The target was an RNA polymerase sigma factor 70 region 4 type 2 domain-containing protein from Odoribacteraceae: MVREDIYQELYLAITELPEDCREIFWLYFQGKNNKEIAEILSLPEKDVRACKREAIYRLKSRLGGLFFWLQIMRIV

The starting binder was an antibody Fv: VH: EVQLVESGGGLVQPGGSLRLSCAASGFTSRRNPFHWVRQAPGKGLEWVAYISPRSGSTSYADSVKGRFTISADTSKNTAYLQMNSLRAEDTAVYYCARSGEVTVEYGGRRVTAYRYYWGQGTLVTVSS VL: DIQMTQSPSSLSASVGDRVTITCRASQSIFYFLAWYQQKPGKAPKLLIYSAIRLASGVPSRFSGSRSGTDFTLTISSLQPEDFATYYCQQHLIRRLTFGQGTKVEIK

Backbone model:
Amino acid sequence: MVREDIYQELYLAITELPEDCREIFWLYFQGKNNKEIAEILSLPEKDVRACKREAIYRLKSRLGGLFFWLQIMRIV
Amino acid sequence: EVQLVESGGGLVQPGGSLRLSCAASGFTSRRNPFHWVRQAPGKGLEWVAYISPRSGSTSYADSVKGRFTISADTSKNTAYLQMNSLRAEDTAVYYCARSGEVTVEYGGRRVTAYRYYWGQGTLVTVSS
Amino acid sequence: DIQMTQSPSSLSASVGDRVTITCRASQSIFYFLAWYQQKPGKAPKLLIYSAIRLASGVPSRFSGSRSGTDFTLTISSLQPEDFATYYCQQHLIRRLTFGQGTKVEIK
Repeated sequence: MVREDIYQELYLAITELPEDCREIFWLYFQGKNNKEIAEILSLPEKDVRACKREAIYRLKSRLGGLFFWLQIMRIV
Repeated sequence: EVQLVESGGGLVQPGGSLRLSCAASGFTSRRNPFHWVRQAPGKGLEWVAYISPRSGSTSYADSVKGRFTISADTSKNTAYLQMNSLRAEDTAVYYCARSGEVTVEYGGRRVTAYRYYWGQGTLVTVSS
Repeated sequence: DIQMTQSPSSLSASVGDRVTITCRASQSIFYFLAWYQQKPGKAPKLLIYSAIRLASGVPSRFSGSRSGTDFTLTISSLQPEDFATYYCQQHLIRRLTFGQGTKVEIK
């Protein structure tokens, strides 16, 4: 129950990201660095950095400490 | 009303070319990605290509890399698929698909989610 | 790539039966899964998005569920108009992948 509530809050926060930024965030969340993400998605590294920075900002603003905890637990 | 309308399909000989169009209307944003998805007769759905009008990023299925090129014209809210060096195995109905925003209520909050919209498809037949 | 394994490939059922179709993802896709219904000669029609959310205009007899990487589409009471092929689809990454489909035949 508590775990499912966390999943729903994370899901809803991710869906507020632009579709193409969700993919960048997902790769980051799985441990890929900016260069790896840029290669995988065929994007300039600067675009990966910009989108990742915005995504992290939005998710931290929404989830706060929960976002940090989820990264540590690798619950996704 | 959200709509996707494909056009440009037809009969073509192996080695030939066709250009498909997908005109979008009614979407909240012109920057959502377009996908092309195809379905060969009696077969399942196969993803073909992706473009983000926001970033210009593209991706292709291995089966079409080097032969197909996806593009978008944001001012016309339209995506295109240029298909060159066509083969018999490219015979399929080609669908355009695009995510659109929907509002969902959860826990008393209004949040944005995405669902995919599809066109009706355009038939491409590659035959001698 | 994320592979979607759908089962069964076909089934026959009577009107009023409860029908269950499953998809398993080869890796975590969280809630980024959709279910579609497709009738011959028609484009896929969205039934379920976000794994569990009913699309607008879709009858309430359809439902979706998630348990880890296992996803289920349920038709609580099969109707004659539900004769179709059903597909699951992941949309976590841009390279969309689909289950191979389940053909539902009404007897």

The site was largely helical. The heavy chain (HC) met acidic E19 and D20, while the light chain (LC) covered Y11, R22, E23 and W26. Binder residues always carry HC or LC here, the rest are the target's, and numbering runs sequentially along each chain. All structures and binding outcomes came from computer predictions, with nothing measured.

Trial 1 made the swaps HC R54->K + Y114->R + Y116->R, at residues that had formed a salt bridge with D20, rested on R22 and hydrogen-bonded to E19, respectively. The set was predicted to be neutral. HC K54 lost the bridge, but HC R116 made one with E19 and HC R114 bonded to the T15 and L17 backbone, so gains may have offset losses. The start remained the running best.

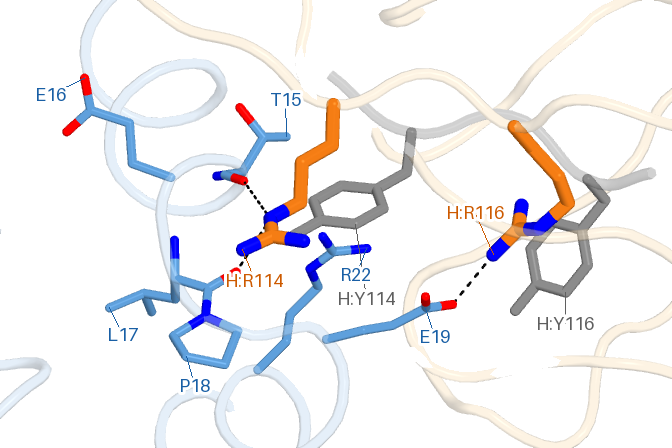
HC Y114->R + Y116->R near target T15, L17, E19 and R22, with old side chains gray, new ones orange and target residues blue. In every panel, a dashed line is a polar contact in that particular model; the description keeps to bonds found in a majority of the models.

Trial 2 tried HC A113->N + LC H91->Y, both in third binding loops. The alanine had grazed T15, and the histidine had no lasting contact. Predicted affinity rose, making this the running best. HC N113 hydrogen-bonded to T15, while LC Y91 lay against R22 and bonded to it through its own backbone. Two underused positions had found partners, and either could explain the gain.

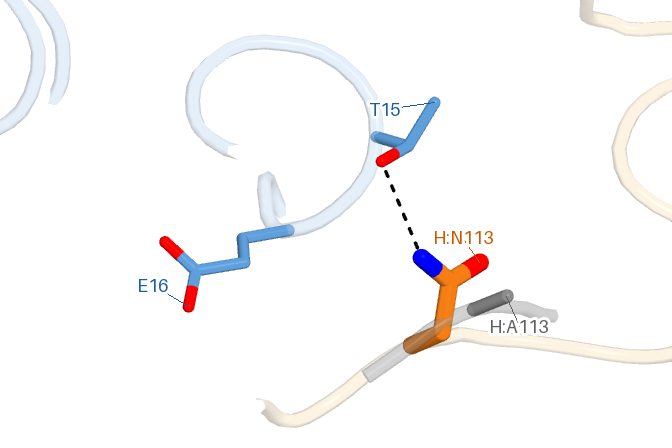
HC A113->N beside target T15 and E16.

Trial 3 brought HC R31->Y + Y50->D + G107->T. The arginine had brushed D20, the tyrosine had skimmed E19, D20 and E23, and the glycine had no steady partner. These swaps were predicted to impair binding. None added a contact, and LC R94 lost its salt bridge to E23. Removing positive charge and adding negative charge near this acidic patch probably hurt.

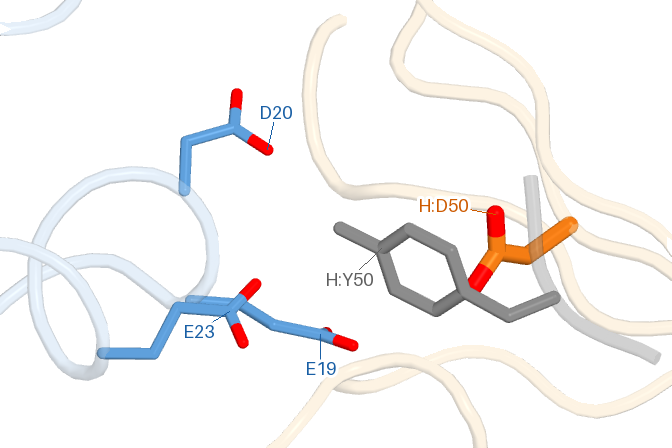
HC Y50->D with target E19, D20 and E23.

In trial 4, HC S52->T + Y106->R replaced a hydrogen bond to D20 and a ring lying along Q8, Y11 and L12. Predicted affinity fell. The pose shifted, HC T52 lost D20, and HC R106 paired with E16 but sat near the like-charged R62. The new bridge apparently could not repay those costs.

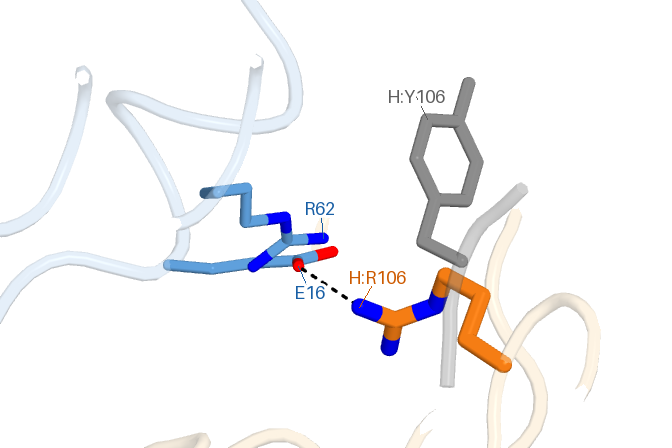
HC Y106->R near target E16 and R62, with the old binder laid onto the new pose.

Trial 5 tested LC Y31->H + I52->A, where the tyrosine leaned on Y11 and the isoleucine only just reached it. Predicted affinity held level, and the swaps were dropped. LC H31 kept Y11 and bonded to T15, while LC A52 lost contact. A smaller ring seemed sufficient here.

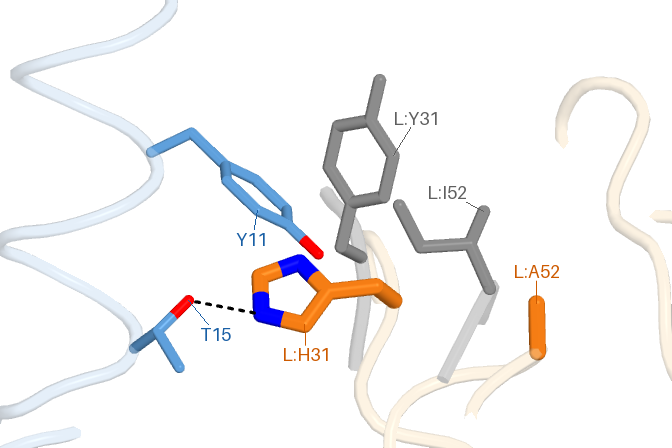
LC Y31->H + I52->A around target Y11 and T15.

Trial 6 introduced LC I93->L + R94->G. The isoleucine had grazed E23, while the arginine touched L41 and held E23 by a salt bridge and a backbone hydrogen bond. The pair was predicted to diminish binding severely. No reliable pose emerged, so new contacts could not be read, though glycine may have loosened the loop.

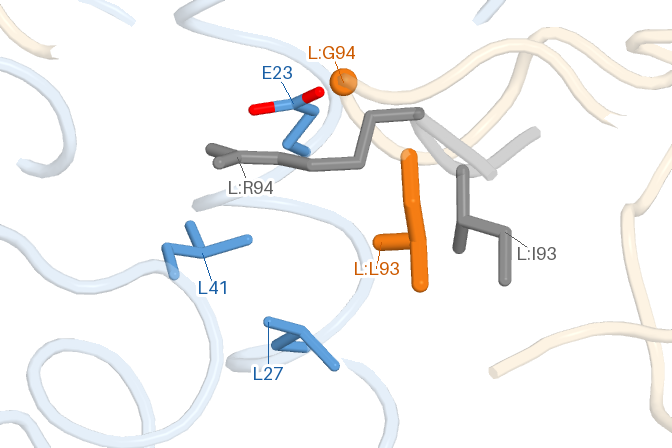
LC I93->L + R94->G with target E23, L27 and L41.

Trial 7 combined HC S55->P + S99->L with LC Y91->F. The first serine had skirted L43 and D47, the second hydrogen-bonded to E19, and the tyrosine engaged R22. Predicted affinity fell steeply. LC F91 kept the bond to R22, HC P55 made no steady contact, and HC L99 pressed against E19. Covering a carboxylate with hydrocarbon is costly, and proline may also have distorted its loop.

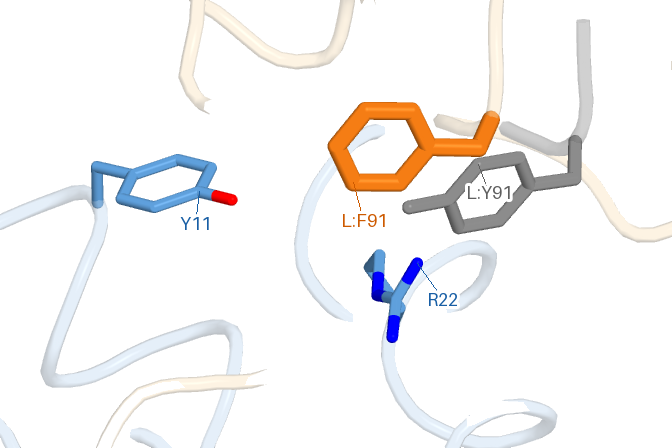
LC Y91->F beside target Y11 and R22.

Trial 8 was LC R53->V + Y91->F, changing a faint contact with Y11 and the ring against R22. It was predicted to be deleterious. LC V53 lost contact and HC V111 left E16, yet LC F91 held R22 as before. These small changes did not clearly explain the loss.

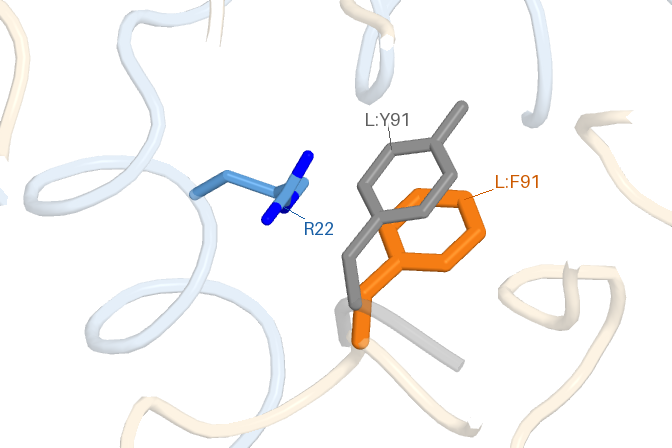
LC Y91->F next to target R22.

Trial 9 paired HC R54->L + LC F32->K, replacing a salt bridge to D20 and a ring set against I14, T15 and R22. Predicted affinity fell sharply, and the complex could not be placed with confidence. Lysine near R22 might have been repelled, and leucine could offer D20 no countercharge.

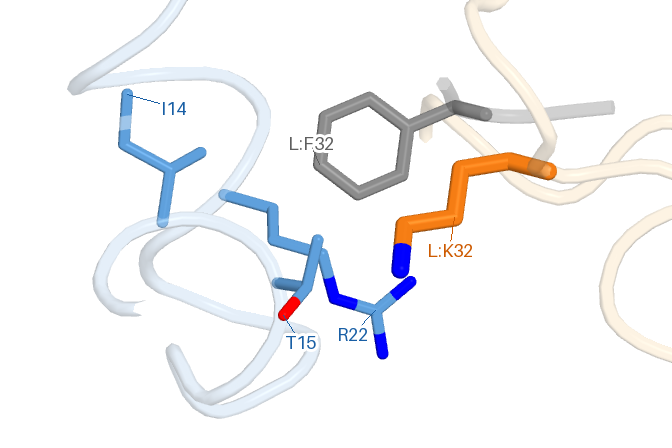
LC F32->K with target I14, T15 and R22.

Trial 10 made HC S55->L + V111->H + LC R94->P. The serine had hardly reached L43 and D47, the valine touched E16, and the arginine gripped E23 and touched L41. The trio was predicted to boost binding and became the running best. HC L55 settled against D20 and C51, HC H111 hydrogen-bonded to E16 and R62, and LC P94 rested on E23. That salt bridge was evidently dispensable in this combination, perhaps because proline steadied the loop while the other swaps added contact.

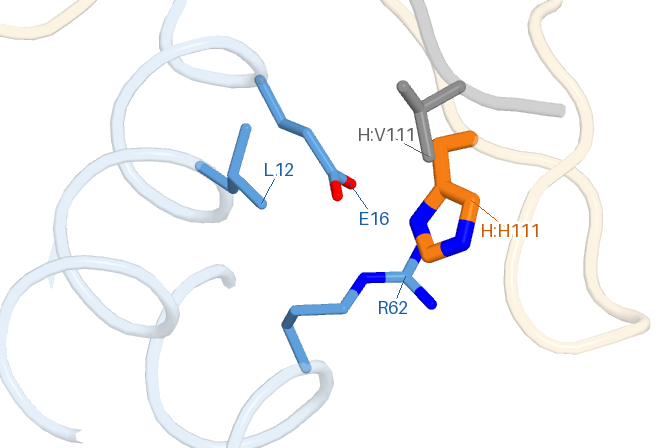
HC V111->H among target L12, E16 and R62.

In trial 11, HC L55->F + T112->G altered the leucine against D20 and C51 and a threonine brushing T15 and E16. Predicted affinity fell. HC F55 additionally reached I24, L43 and D47, and the HC G112 backbone bonded to R62. However, HC R54 lost its bridge to D20 and HC H111 its bond to E16. Those losses, or glycine's flexibility, may have outweighed the wider contact.

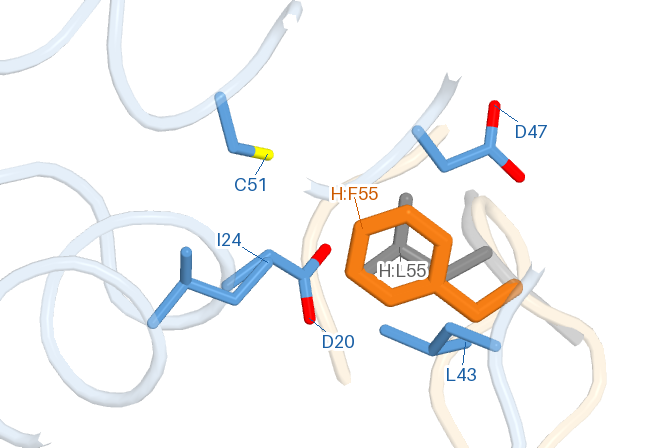
HC L55->F with target D20, I24, L43, D47 and C51.

Trial 12 tried HC H111->V + LC F32->Q, at the histidine bonded to E16 and R62 and the ring covering I14, T15 and R22. The pair was predicted to impair binding. HC V111 touched L12 and E16 without hydrogen bonds, and LC Q32 kept only T15. Each had given something up, so either might have been responsible.

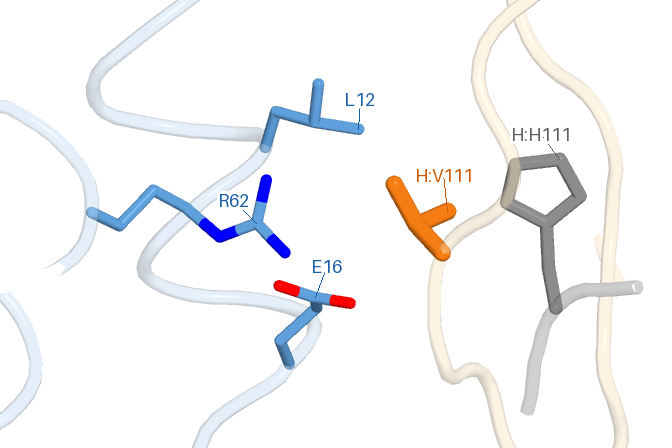
HC H111->V near target L12, E16 and R62, with the old binder laid onto the new pose.

Trial 13 brought HC P33->D + S57->D + LC P94->A. The HC proline had lain against E19 and D20, the serine grazed L43, and the LC proline rested on E23. The set was predicted to be strongly deleterious. HC D33 sat near the like-charged E19, HC D57 touched L43, and LC A94 scarcely reached E23. Adding two acids to an acidic site while removing two rigid prolines was plausibly too much.

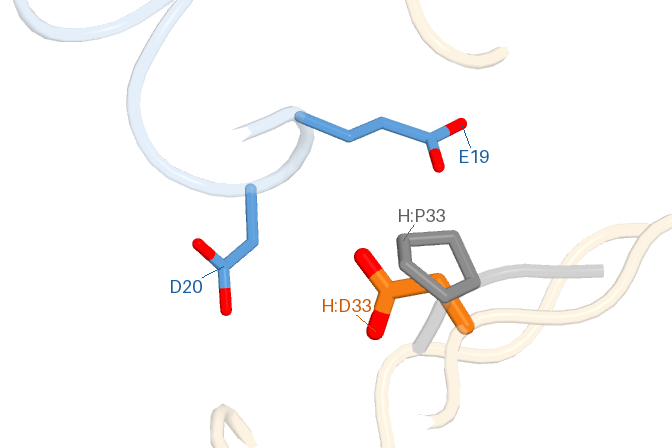
HC P33->D facing target E19 and D20.

Trial 14 tested HC S57->R + LC F32->L, again at the serine near L43 and the ring over I14, T15 and R22. It was predicted to improve binding and became the running best. HC R57 lay along L43 and formed a salt bridge with E23, while LC L32 retained T15 and R22. HC H111 lost its hydrogen bonds, but giving E23 a countercharge again may have more than compensated.

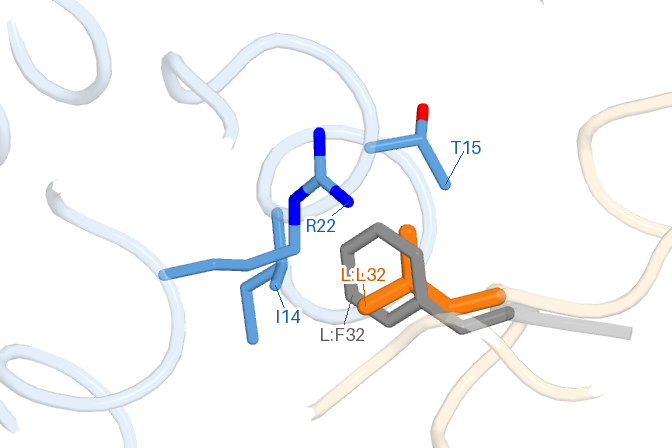
LC F32->L beside target I14, T15 and R22.

Trial 15 made HC S99->Y + LC S50->E, where the serines had hydrogen-bonded to E19 and touched T15, respectively. Predicted affinity fell a long way. HC Y99 pressed against E19 and R22, bonding only to R22, and LC E50 stayed on T15. HC Y106 lost hydrogen bonds to E16 and R62. As with leucine earlier, bulk at HC 99 may have crowded E19, though the added acid could also have hurt.

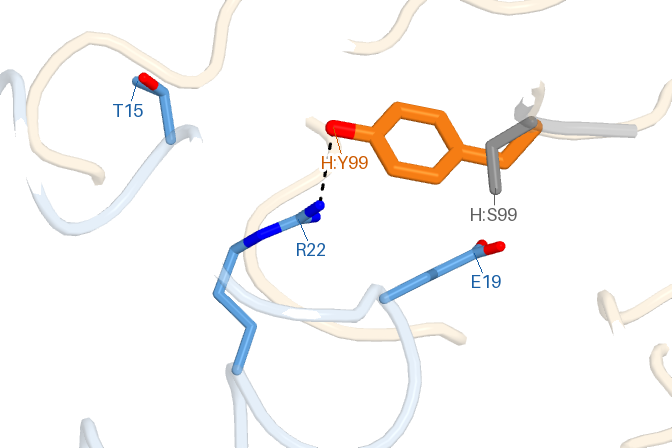
HC S99->Y with target T15, E19 and R22.

Trial 16 combined HC P33->E + L55->F. The proline had touched E19 and D20, and the leucine D20, L43, D47 and C51. The pair was predicted to be neutral and was not kept. HC F55 held the same partners, while HC E33 bonded to the D20 backbone despite neighboring acids. HC S52 and HC S99 lost their hydrogen bonds, but new salt bridges from HC R31 to D20 and E54 may have balanced the costs.

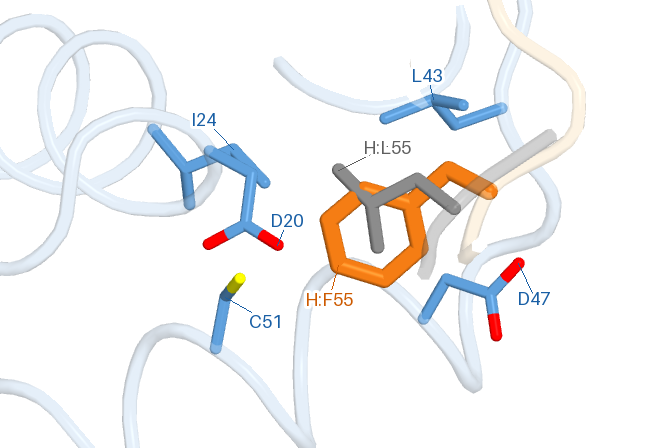
HC L55->F among target D20, I24, L43, D47 and C51.

The overall best came from trial 14 and carried HC S55->L + S57->R + V111->H + A113->N and LC F32->L + H91->Y + R94->P. It had a confidently modelled interface and was predicted to bind far better than the start: VH: EVQLVESGGGLVQPGGSLRLSCAASGFTSRRNPFHWVRQAPGKGLEWVAYISPRLGRTSYADSVKGRFTISADTSKNTAYLQMNSLRAEDTAVYYCARSGEVTVEYGGRRHTNYRYYWGQGTLVTVSS VL: DIQMTQSPSSLSASVGDRVTITCRASQSIFYLLAWYQQKPGKAPKLLIYSAIRLASGVPSRFSGSRSGTDFTLTISSLQPEDFATYYCQQYLIPRLTFGQGTKVEIK

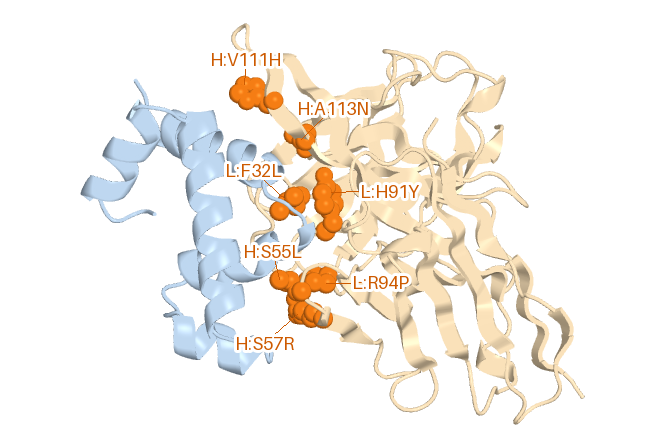
The whole final complex, with the target pale blue, the binder pale orange and side chains that differ from the start as orange spheres.

Since no swap was tested alone, the lessons remained inferences. At the acidic center, the predictions favored hydrogen-bond donors: HC H35, S99 and Y116 for E19, and HC S52 for D20. They favored positive charge nearby, with HC R54 reaching E54 and HC R57 reaching E23, and leucine at HC 55 against L43 and C51, where phenylalanine showed no advantage.

Along T15, E16 and R62, they favored neutral polar side chains, namely HC N113, H111 and Y106. Around Y11, R22 and W26, they favored aromatic or nonpolar ones at LC 30, 31, 32, 91 and 92, with proline at LC 94 beside E23. The predictions argued against bulk at HC 99, lysine or glutamine at LC 32, glycine or alanine at LC 94, and aspartates facing the acidic patch.